# Nanobody design against Cenarchaeum ribosomal protein L7ae

The target was the RNA-binding 50S ribosomal protein L7ae from an unclassified Cenarchaeum, or possibly one domain of it. The site comprised an exposed β-strand edge, an adjoining hydrophobic patch and the surrounding helices and loops.

Target sequence: MQKLLNKALKDAAKEKQLVLGIKQVASAASSSSLVILSNRTDTKLETIEKTAQEANVPVLKFNGTSVSLGKMCGLQFRVSALSLTNGNSSIVQSIIRENE

Starting nanobody (VHH): EVQLVESGGGLVQAGGSLRLFCAASGFTFSDAPMAWLRQAPGKRREWVADIFSDGNTNYADSVKDRFTISRDNAKNTVSLQMNSLKPEDTAIYFCARRKSSDGFYISNPGHNFDYWGQGTQVTVSS

Computed backbone of the complex, before any changes:
């Protein structure tokens, strides 16, 4: 999982298709190809999750802290929400199949 | 071998309460997101509640504020406290494990359970 995710995040970042942070992900959720959230109980995260699910966007949640999620994503900082907005579904489909 | 064994079901009058239990074995329980599902006669199995490894919870709108999911990682158990029960809550209730990889799981409804038990019957009479 982590190798696939790090590859997807690097590719999206190069193409300006990586969205970070709760406010920015909330705006992008319904048009994203993948949404990644911390599993914390938070009204803003719950709203993002519902918005993405209603738009049939896959939601990947993480069992851990925002510090750990940042580390798993290869980031030097904590993160509670991020999304990929690229239309490239091949690596996203590989991530989904890893969890199926 | 993964095993999920549900208990605590029974017959209860509308407005009553029941507490369901799930005993888990054969995997690292403290790492696994757990859920309760239910299947009413003639209907598809539906999601009821989730509990994550850190204790965070989510509920289906139909049970919110009436049901409480909890877990005990020391005893490898998941519980579902069901209050203010209605006849439409009548179903077989299943304890389920969500599939995960490296602590990640897909949370979209209707997907990503890889194990569930045989279930326990809950019948709510008028």

Every structure was modelled, and every binding outcome was a prediction from the modelled interface rather than a measurement. Residues were numbered sequentially along each chain, not by an antibody scheme. All mutations were in the binder, each candidate being built on the best design so far, the baseline.

## 1. Asp54Glu+Ser101Ile

Asp54 in CDR2 grazed target Asn39, while Ser101 in CDR3 lay against target Met1 and hydrogen-bonded to Glu98. Predicted binding by this variant surpassed that of the starting design, making it the baseline. Glu54 only brushed target Asn63, and Ile101 contacted target Met1 and Ile95. Added hydrophobic contact may have helped, but neither mutation was tested alone.

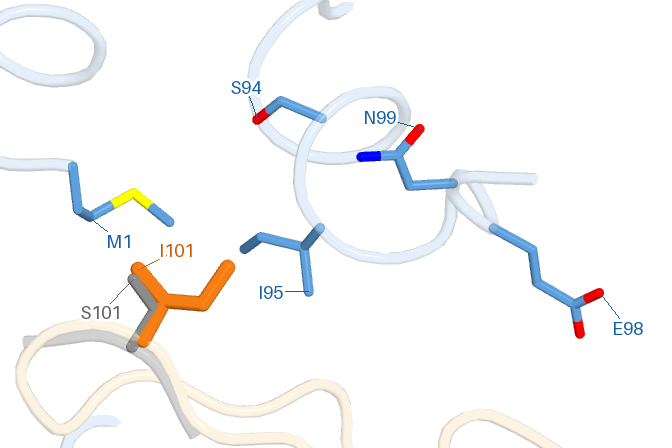
Ser101Ile is shown near target Met1, Ile95 and Glu98, with the old side chain gray, the new one orange and target residues blue. Dashes in these pictures mark polar contacts in a single prediction; some don't hold up in repeat predictions, and the text doesn't count them.

## 2. Glu54Thr+Phe104Val+Ile106Met

Glu54 grazed target Asn63. In CDR3, Phe104 sat in the target's hydrophobic patch (Met1, Leu5, Leu60, Phe62, Leu69 and Met72), and Ile106 met target Ile95 and Ile96. With these mutations applied, predicted binding was greatly reduced. No reliable pose emerged. Valine may have been too small for the patch, though the other mutations could have contributed.

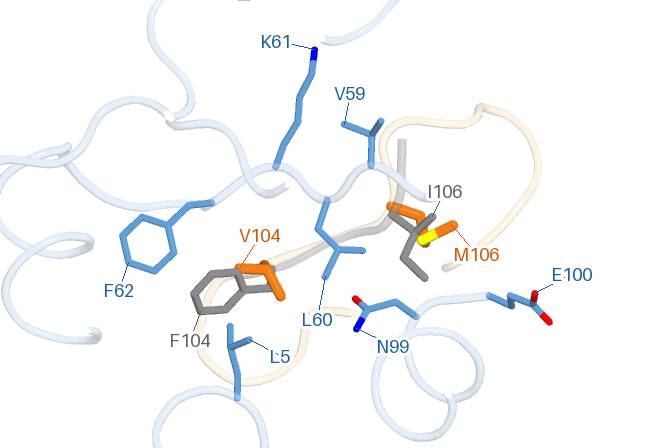
Phe104Val+Ile106Met is shown with target Leu5, Leu60 and Phe62.

## 3. Ser53Phe+Phe104Leu+Ile106Val

Ser53 in CDR2 hydrogen-bonded to target Asn63, Phe104 occupied the patch, and Ile106 rested on target Ile95 and Ile96. The prediction classed this mutant as strongly affinity-reducing. Its placement was uncertain. Leucine kept hydrophobicity but lacked the ring's broad face, and Phe53 lacked serine's hydroxyl; either loss could have mattered.

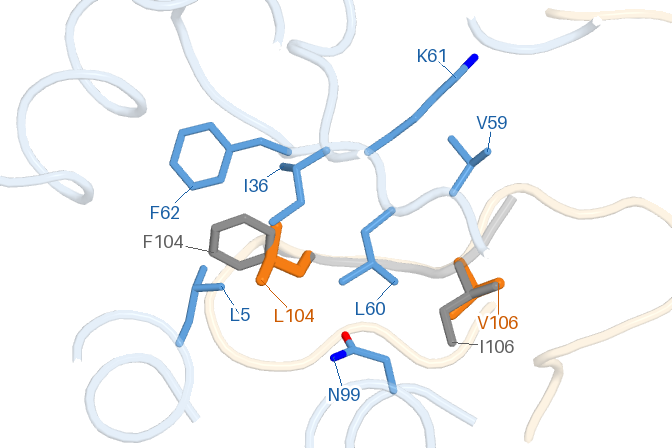
Phe104Leu+Ile106Val is shown with target Leu5, Ile36 and Phe62.

## 4. Gly103Phe+Phe104Met

Gly103 formed a backbone hydrogen bond with target Asn63, next to Phe104 in the patch. Modelled binding trailed far behind the baseline's, with no dependable pose. Replacing flexible glycine may have strained the loop while its neighbour lost an aromatic ring.

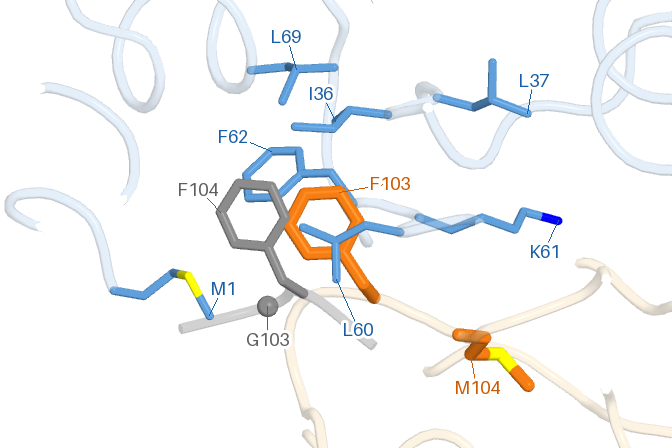
Gly103Phe+Phe104Met is overlaid on the earlier pose, near target Met1, Phe62 and Leu69.

## 5. Phe52His+Phe104Ile+Pro109Ser

Phe52 in CDR2 had no stable contact, Phe104 filled the patch, and Pro109 in CDR3 leaned on target Gln53. With all three applied, binding was expected to fall sharply. The complex could not be modelled confidently. A poor fit of branched isoleucine in the ring's place was one possible cause.

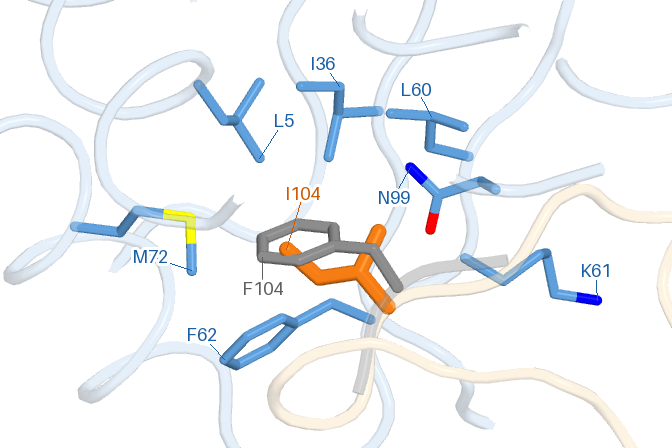
Phe104Ile is shown with target Leu5, Phe62 and Met72.

## 6. Ser107Arg+Pro109Leu

Ser107 in CDR3 hydrogen-bonded to target Glu49, Gln53 and the Val59 backbone, and touched Lys61. Pro109 also met target Gln53. This mutant was predicted to be affinity-reducing, and its pose was unresolved. Arginine was perhaps too bulky for serine's polar niche, despite the target's acidic Glu49.

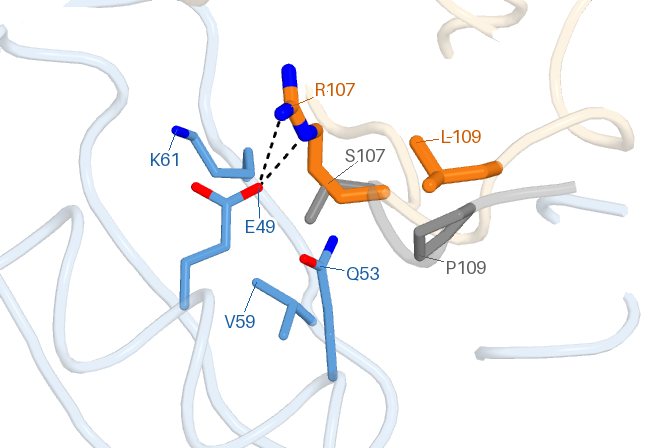
Ser107Arg+Pro109Leu is shown with target Glu49, Gln53, Val59 and Lys61.

## 7. Asn58Lys

Asn58 in CDR2 made no lasting target contact. Predicted binding by the Asn58Lys variant resembled that of the baseline, which was retained. Lys58 lay near the like charge of target Lys61, and the contacts of binder Lys99 and Ile101 shifted toward the target's C-terminus, apparently without net benefit.

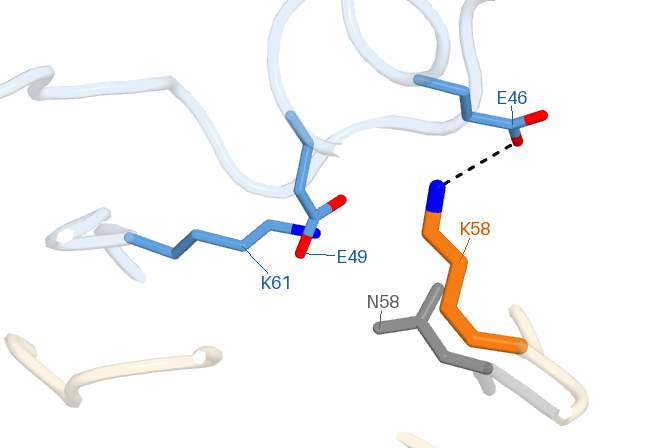
Asn58Lys is shown with target Glu46, Glu49 and Lys61.

## 8. Lys99Phe+Phe104Val+Tyr105Glu

In CDR3, Lys99 hydrogen-bonded to the backbone of target Ile95 and Arg97, and Phe104 occupied the patch. Tyr105 lay against target Asn39 and Lys61, hydrogen-bonding to both. With these mutations, computed binding was much weaker. No credible pose remained, plausibly because two adjacent aromatic contacts were removed together.

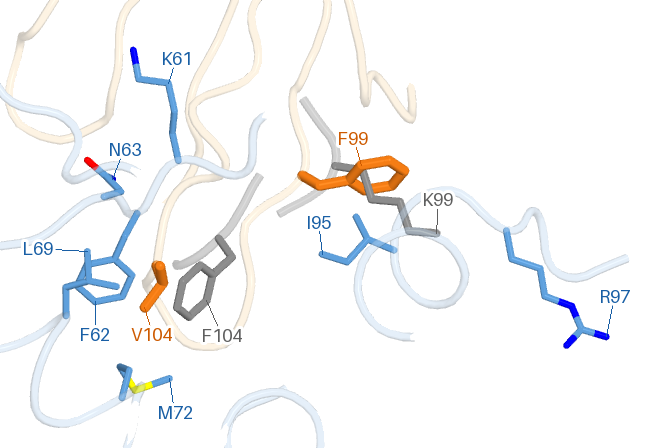
Lys99Phe+Phe104Val is overlaid on the earlier pose, near target Phe62, Ile95 and Arg97.

## 9. Pro109Glu

Pro109 rested against target Gln53. The prediction classed Pro109Glu as affinity-reducing. Glu109 found no steady partner, and binder Phe104 lost contact with target Leu60. Proline probably supplied both a small packing surface and a useful restraint on the loop.

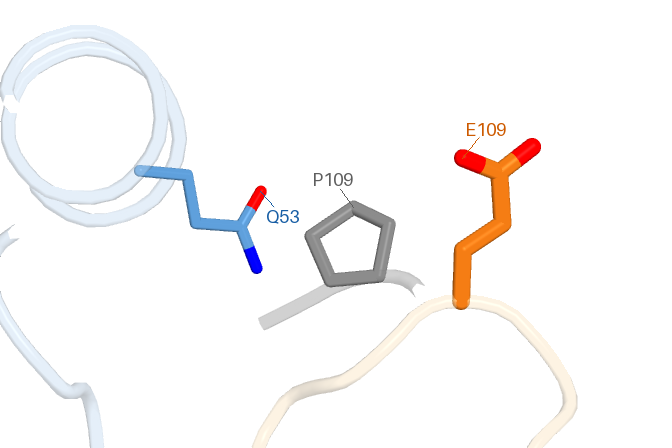
Pro109Glu is shown beside target Gln53.

## 10. Asn112Gly

Asn112 in CDR3 only skimmed target Ile95 and Ile96. Predicted binding by the Asn112Gly variant far surpassed the baseline's, and it was carried forward. Gly112 made no stable contact, but binder Phe52, Glu54 and Asn56 all engaged target Asn63, while binder Ser53 released it. Glycine's small size or backbone freedom may have let the binder settle with CDR2 better placed.

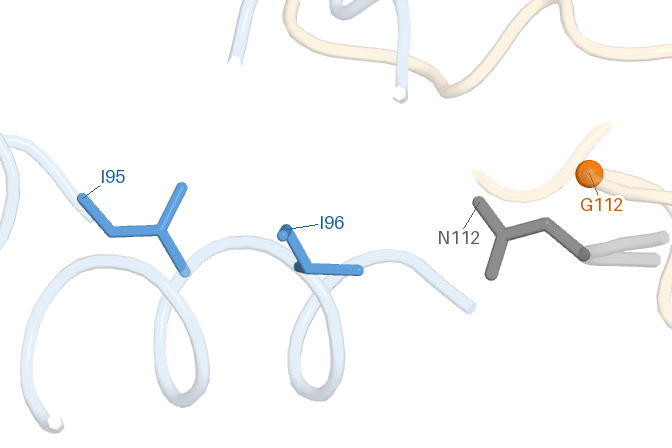
Asn112Gly is shown with target Ile95 and Ile96.

## 11. Tyr105Asp

Tyr105 lay across target Asn39 and Lys61, hydrogen-bonding to the former and pairing backbones with the latter. With Tyr105Asp applied, predicted binding dropped steeply, and no trustworthy pose was found. A short acidic side chain apparently could not replace tyrosine's reach and surface, even beside a lysine.

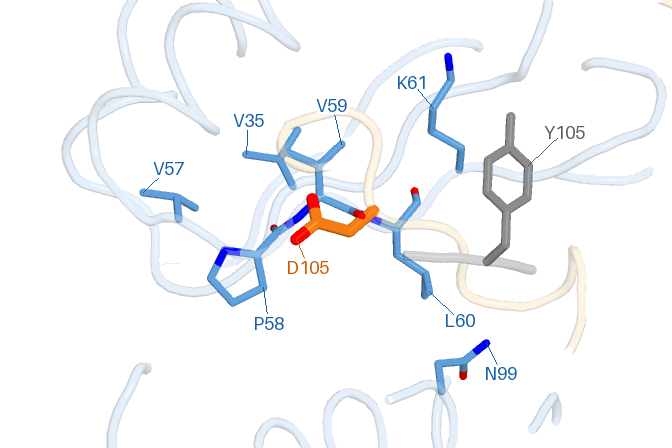
Tyr105Asp is overlaid on the earlier pose, near target Val59, Leu60 and Lys61.

## 12. Ala32Tyr+Glu54Asp+Asn58Lys

Ala32 in CDR1 had no steady contact, while Glu54 and Asn58 hydrogen-bonded to target Asn63 and Asn39, respectively. This mutant was predicted to be affinity-enhancing and became the baseline. Tyr32 gained no stable contact, Asp54 kept the bond to target Asn63, and Lys58 bonded to target Thr41 and the Asn39 backbone. Asn58Lys had been neutral in candidate 7, so either its new surroundings suited it better or the accompanying mutations supplied the gain.

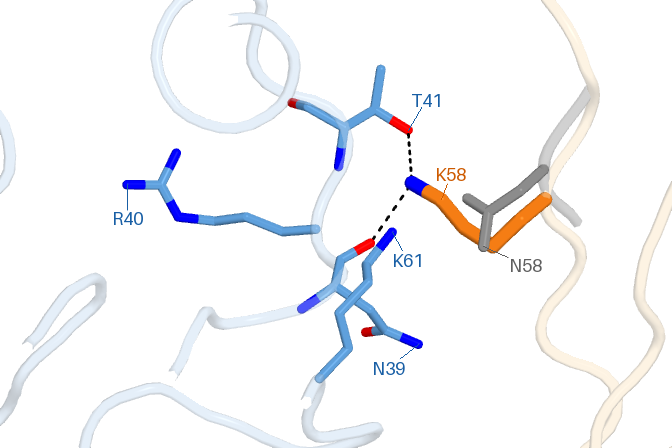
Asn58Lys is shown with target Asn39, Arg40, Thr41 and Lys61.

## 13. Lys99His

Lys99 touched target Glu100 and hydrogen-bonded to its backbone. Modelled binding by Lys99His resembled that of the baseline, which stayed unchanged. His99 bonded to the backbone of target Glu98 and contacted Asn99, suggesting that the target's C-terminus accepted either donor.

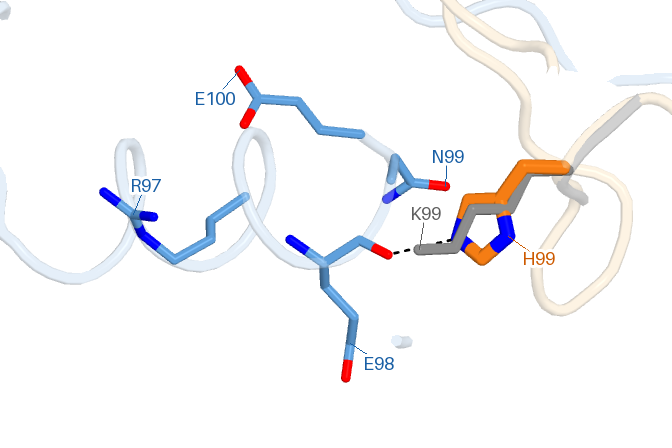
Lys99His is shown with target Glu98, Asn99 and Glu100.

## 14. Ser100Gly+Gly103Phe+Phe104Val

Ser100 had no persistent contact, Gly103 paired with the backbone of target Asn63, and Phe104 filled the patch while its backbone bonded to target Asn99. With these mutations applied, predicted binding was reduced. The pose shifted: Phe103 took over much of the patch, Val104 paired with target Lys61, and several CDR2 hydrogen bonds disappeared. The loop seemed to have slipped by one residue, keeping a ring in the patch at CDR2's expense.

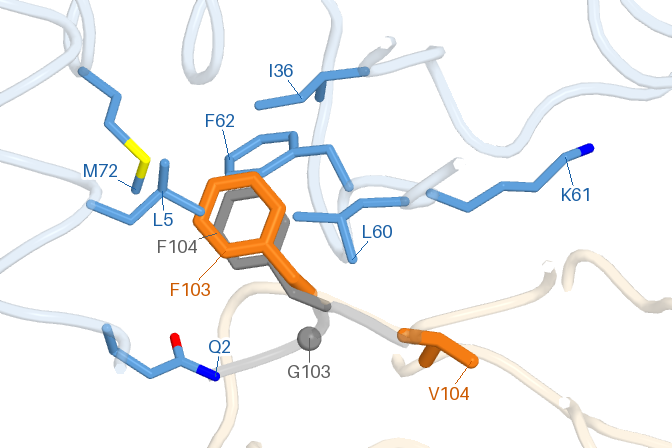
Gly103Phe+Phe104Val is shown with target Leu5, Leu60, Lys61 and Phe62.

## 15. Phe52Tyr+Ile101Leu

Phe52 lay against target Asn63, and Ile101 against target Glu98. The prediction classed the pair as strongly affinity-reducing. Both contacts persisted, Leu101 also reached target Met1, and binder Lys58 came near target Lys61. That repulsion may have contributed, but the contacts did not explain so large a loss.

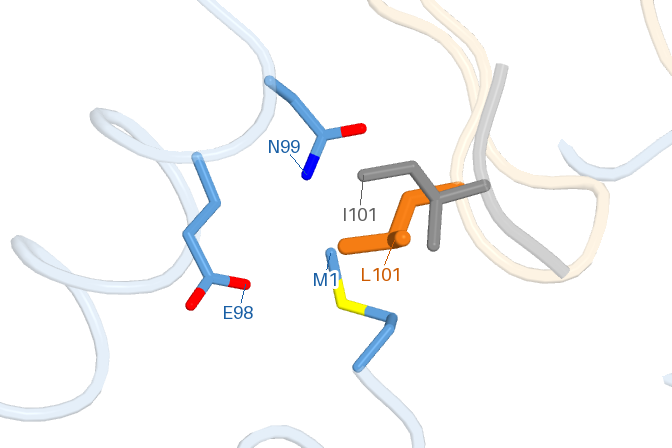
Ile101Leu is shown with target Met1, Glu98 and Asn99.

## 16. Phe104Leu+His111Ser

Phe104 sat in the patch, and His111 in CDR3 brushed target Glu100. Computed binding fell far short of the baseline's, without a reliable pose. Since His111 contributed little contact, losing the Phe104 ring was the likelier cause, though it was not isolated.

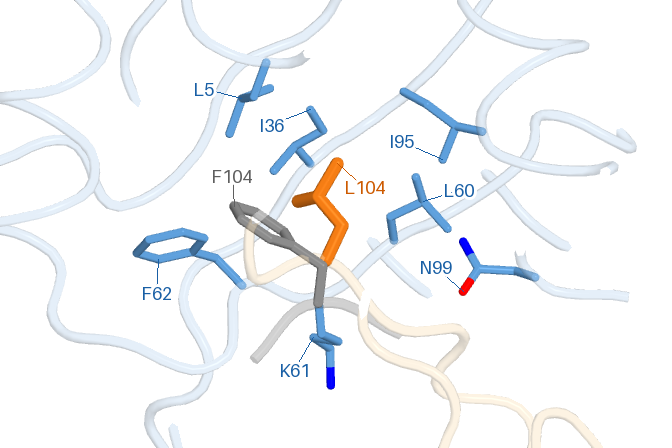
Phe104Leu is shown with target Leu5, Leu60 and Phe62.

## 17. Lys58Asn+His111Gln+Gly112Asn

Lys58 hydrogen-bonded to target Asn39 and Thr41, His111 grazed target Glu100, and Gly112 had no steady partner. With these mutations, binding was expected to weaken greatly. Asn58 and Gln111 made no stable contacts, and Asn112 skimmed target Ile96. Binder Asp54 gained a salt bridge to target Lys61, but CDR2 lost its hold on target Asn63. This mirrored candidate 10, consistent with an indirect role for Gly112.

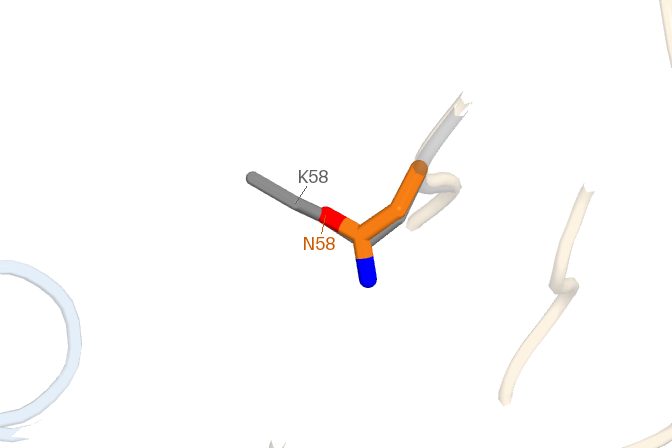
Lys58Asn is shown with the old binder overlaid on the new pose and no target residue near enough to draw.

## Final design

Candidate 12 was the best overall, with a confident modelled interface and far better predicted binding than the start. It carried Ala32Tyr+Asn58Lys+Ser101Ile+Asn112Gly, position 54 having returned to aspartate.

Final sequence: EVQLVESGGGLVQAGGSLRLFCAASGFTFSDYPMAWLRQAPGKRREWVADIFSDGNTKYADSVKDRFTISRDNAKNTVSLQMNSLKPEDTAIYFCARRKSIDGFYISNPGHGFDYWGQGTQVTVSS

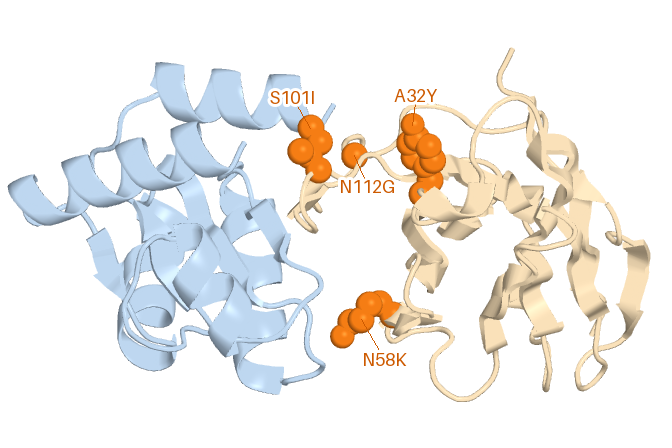
The final complex is shown with the target pale blue, the binder pale orange and side chains differing from the start as orange spheres.

## What the predictions favored

CDR3 carried the interface, with binder Gly103, Tyr105 and Ser107 pairing along the backbone of target Asn63, Lys61 and Val59. The predictions favored a binder with aromatic Phe104 in the hydrophobic patch, tyrosine at 105, small polar serine at 107, proline at 109 and glycine at 112. Binder Ile106 added packing and Asn108 added hydrogen bonds, while position 99 accepted lysine or histidine.

In CDR2, the favored arrangement put aromatic Phe52 and polar Asp54 and Asn56 around target Asn63, with binder Lys58 reaching target Asn39 and Thr41.

The predictions argued against Tyr105Asp, Pro109Glu, the bulky Ser107Arg+Pro109Leu and even the conservative Phe52Tyr+Ile101Leu. Every candidate replacing Phe104 with a nonaromatic side chain also lost predicted affinity, although each carried other mutations.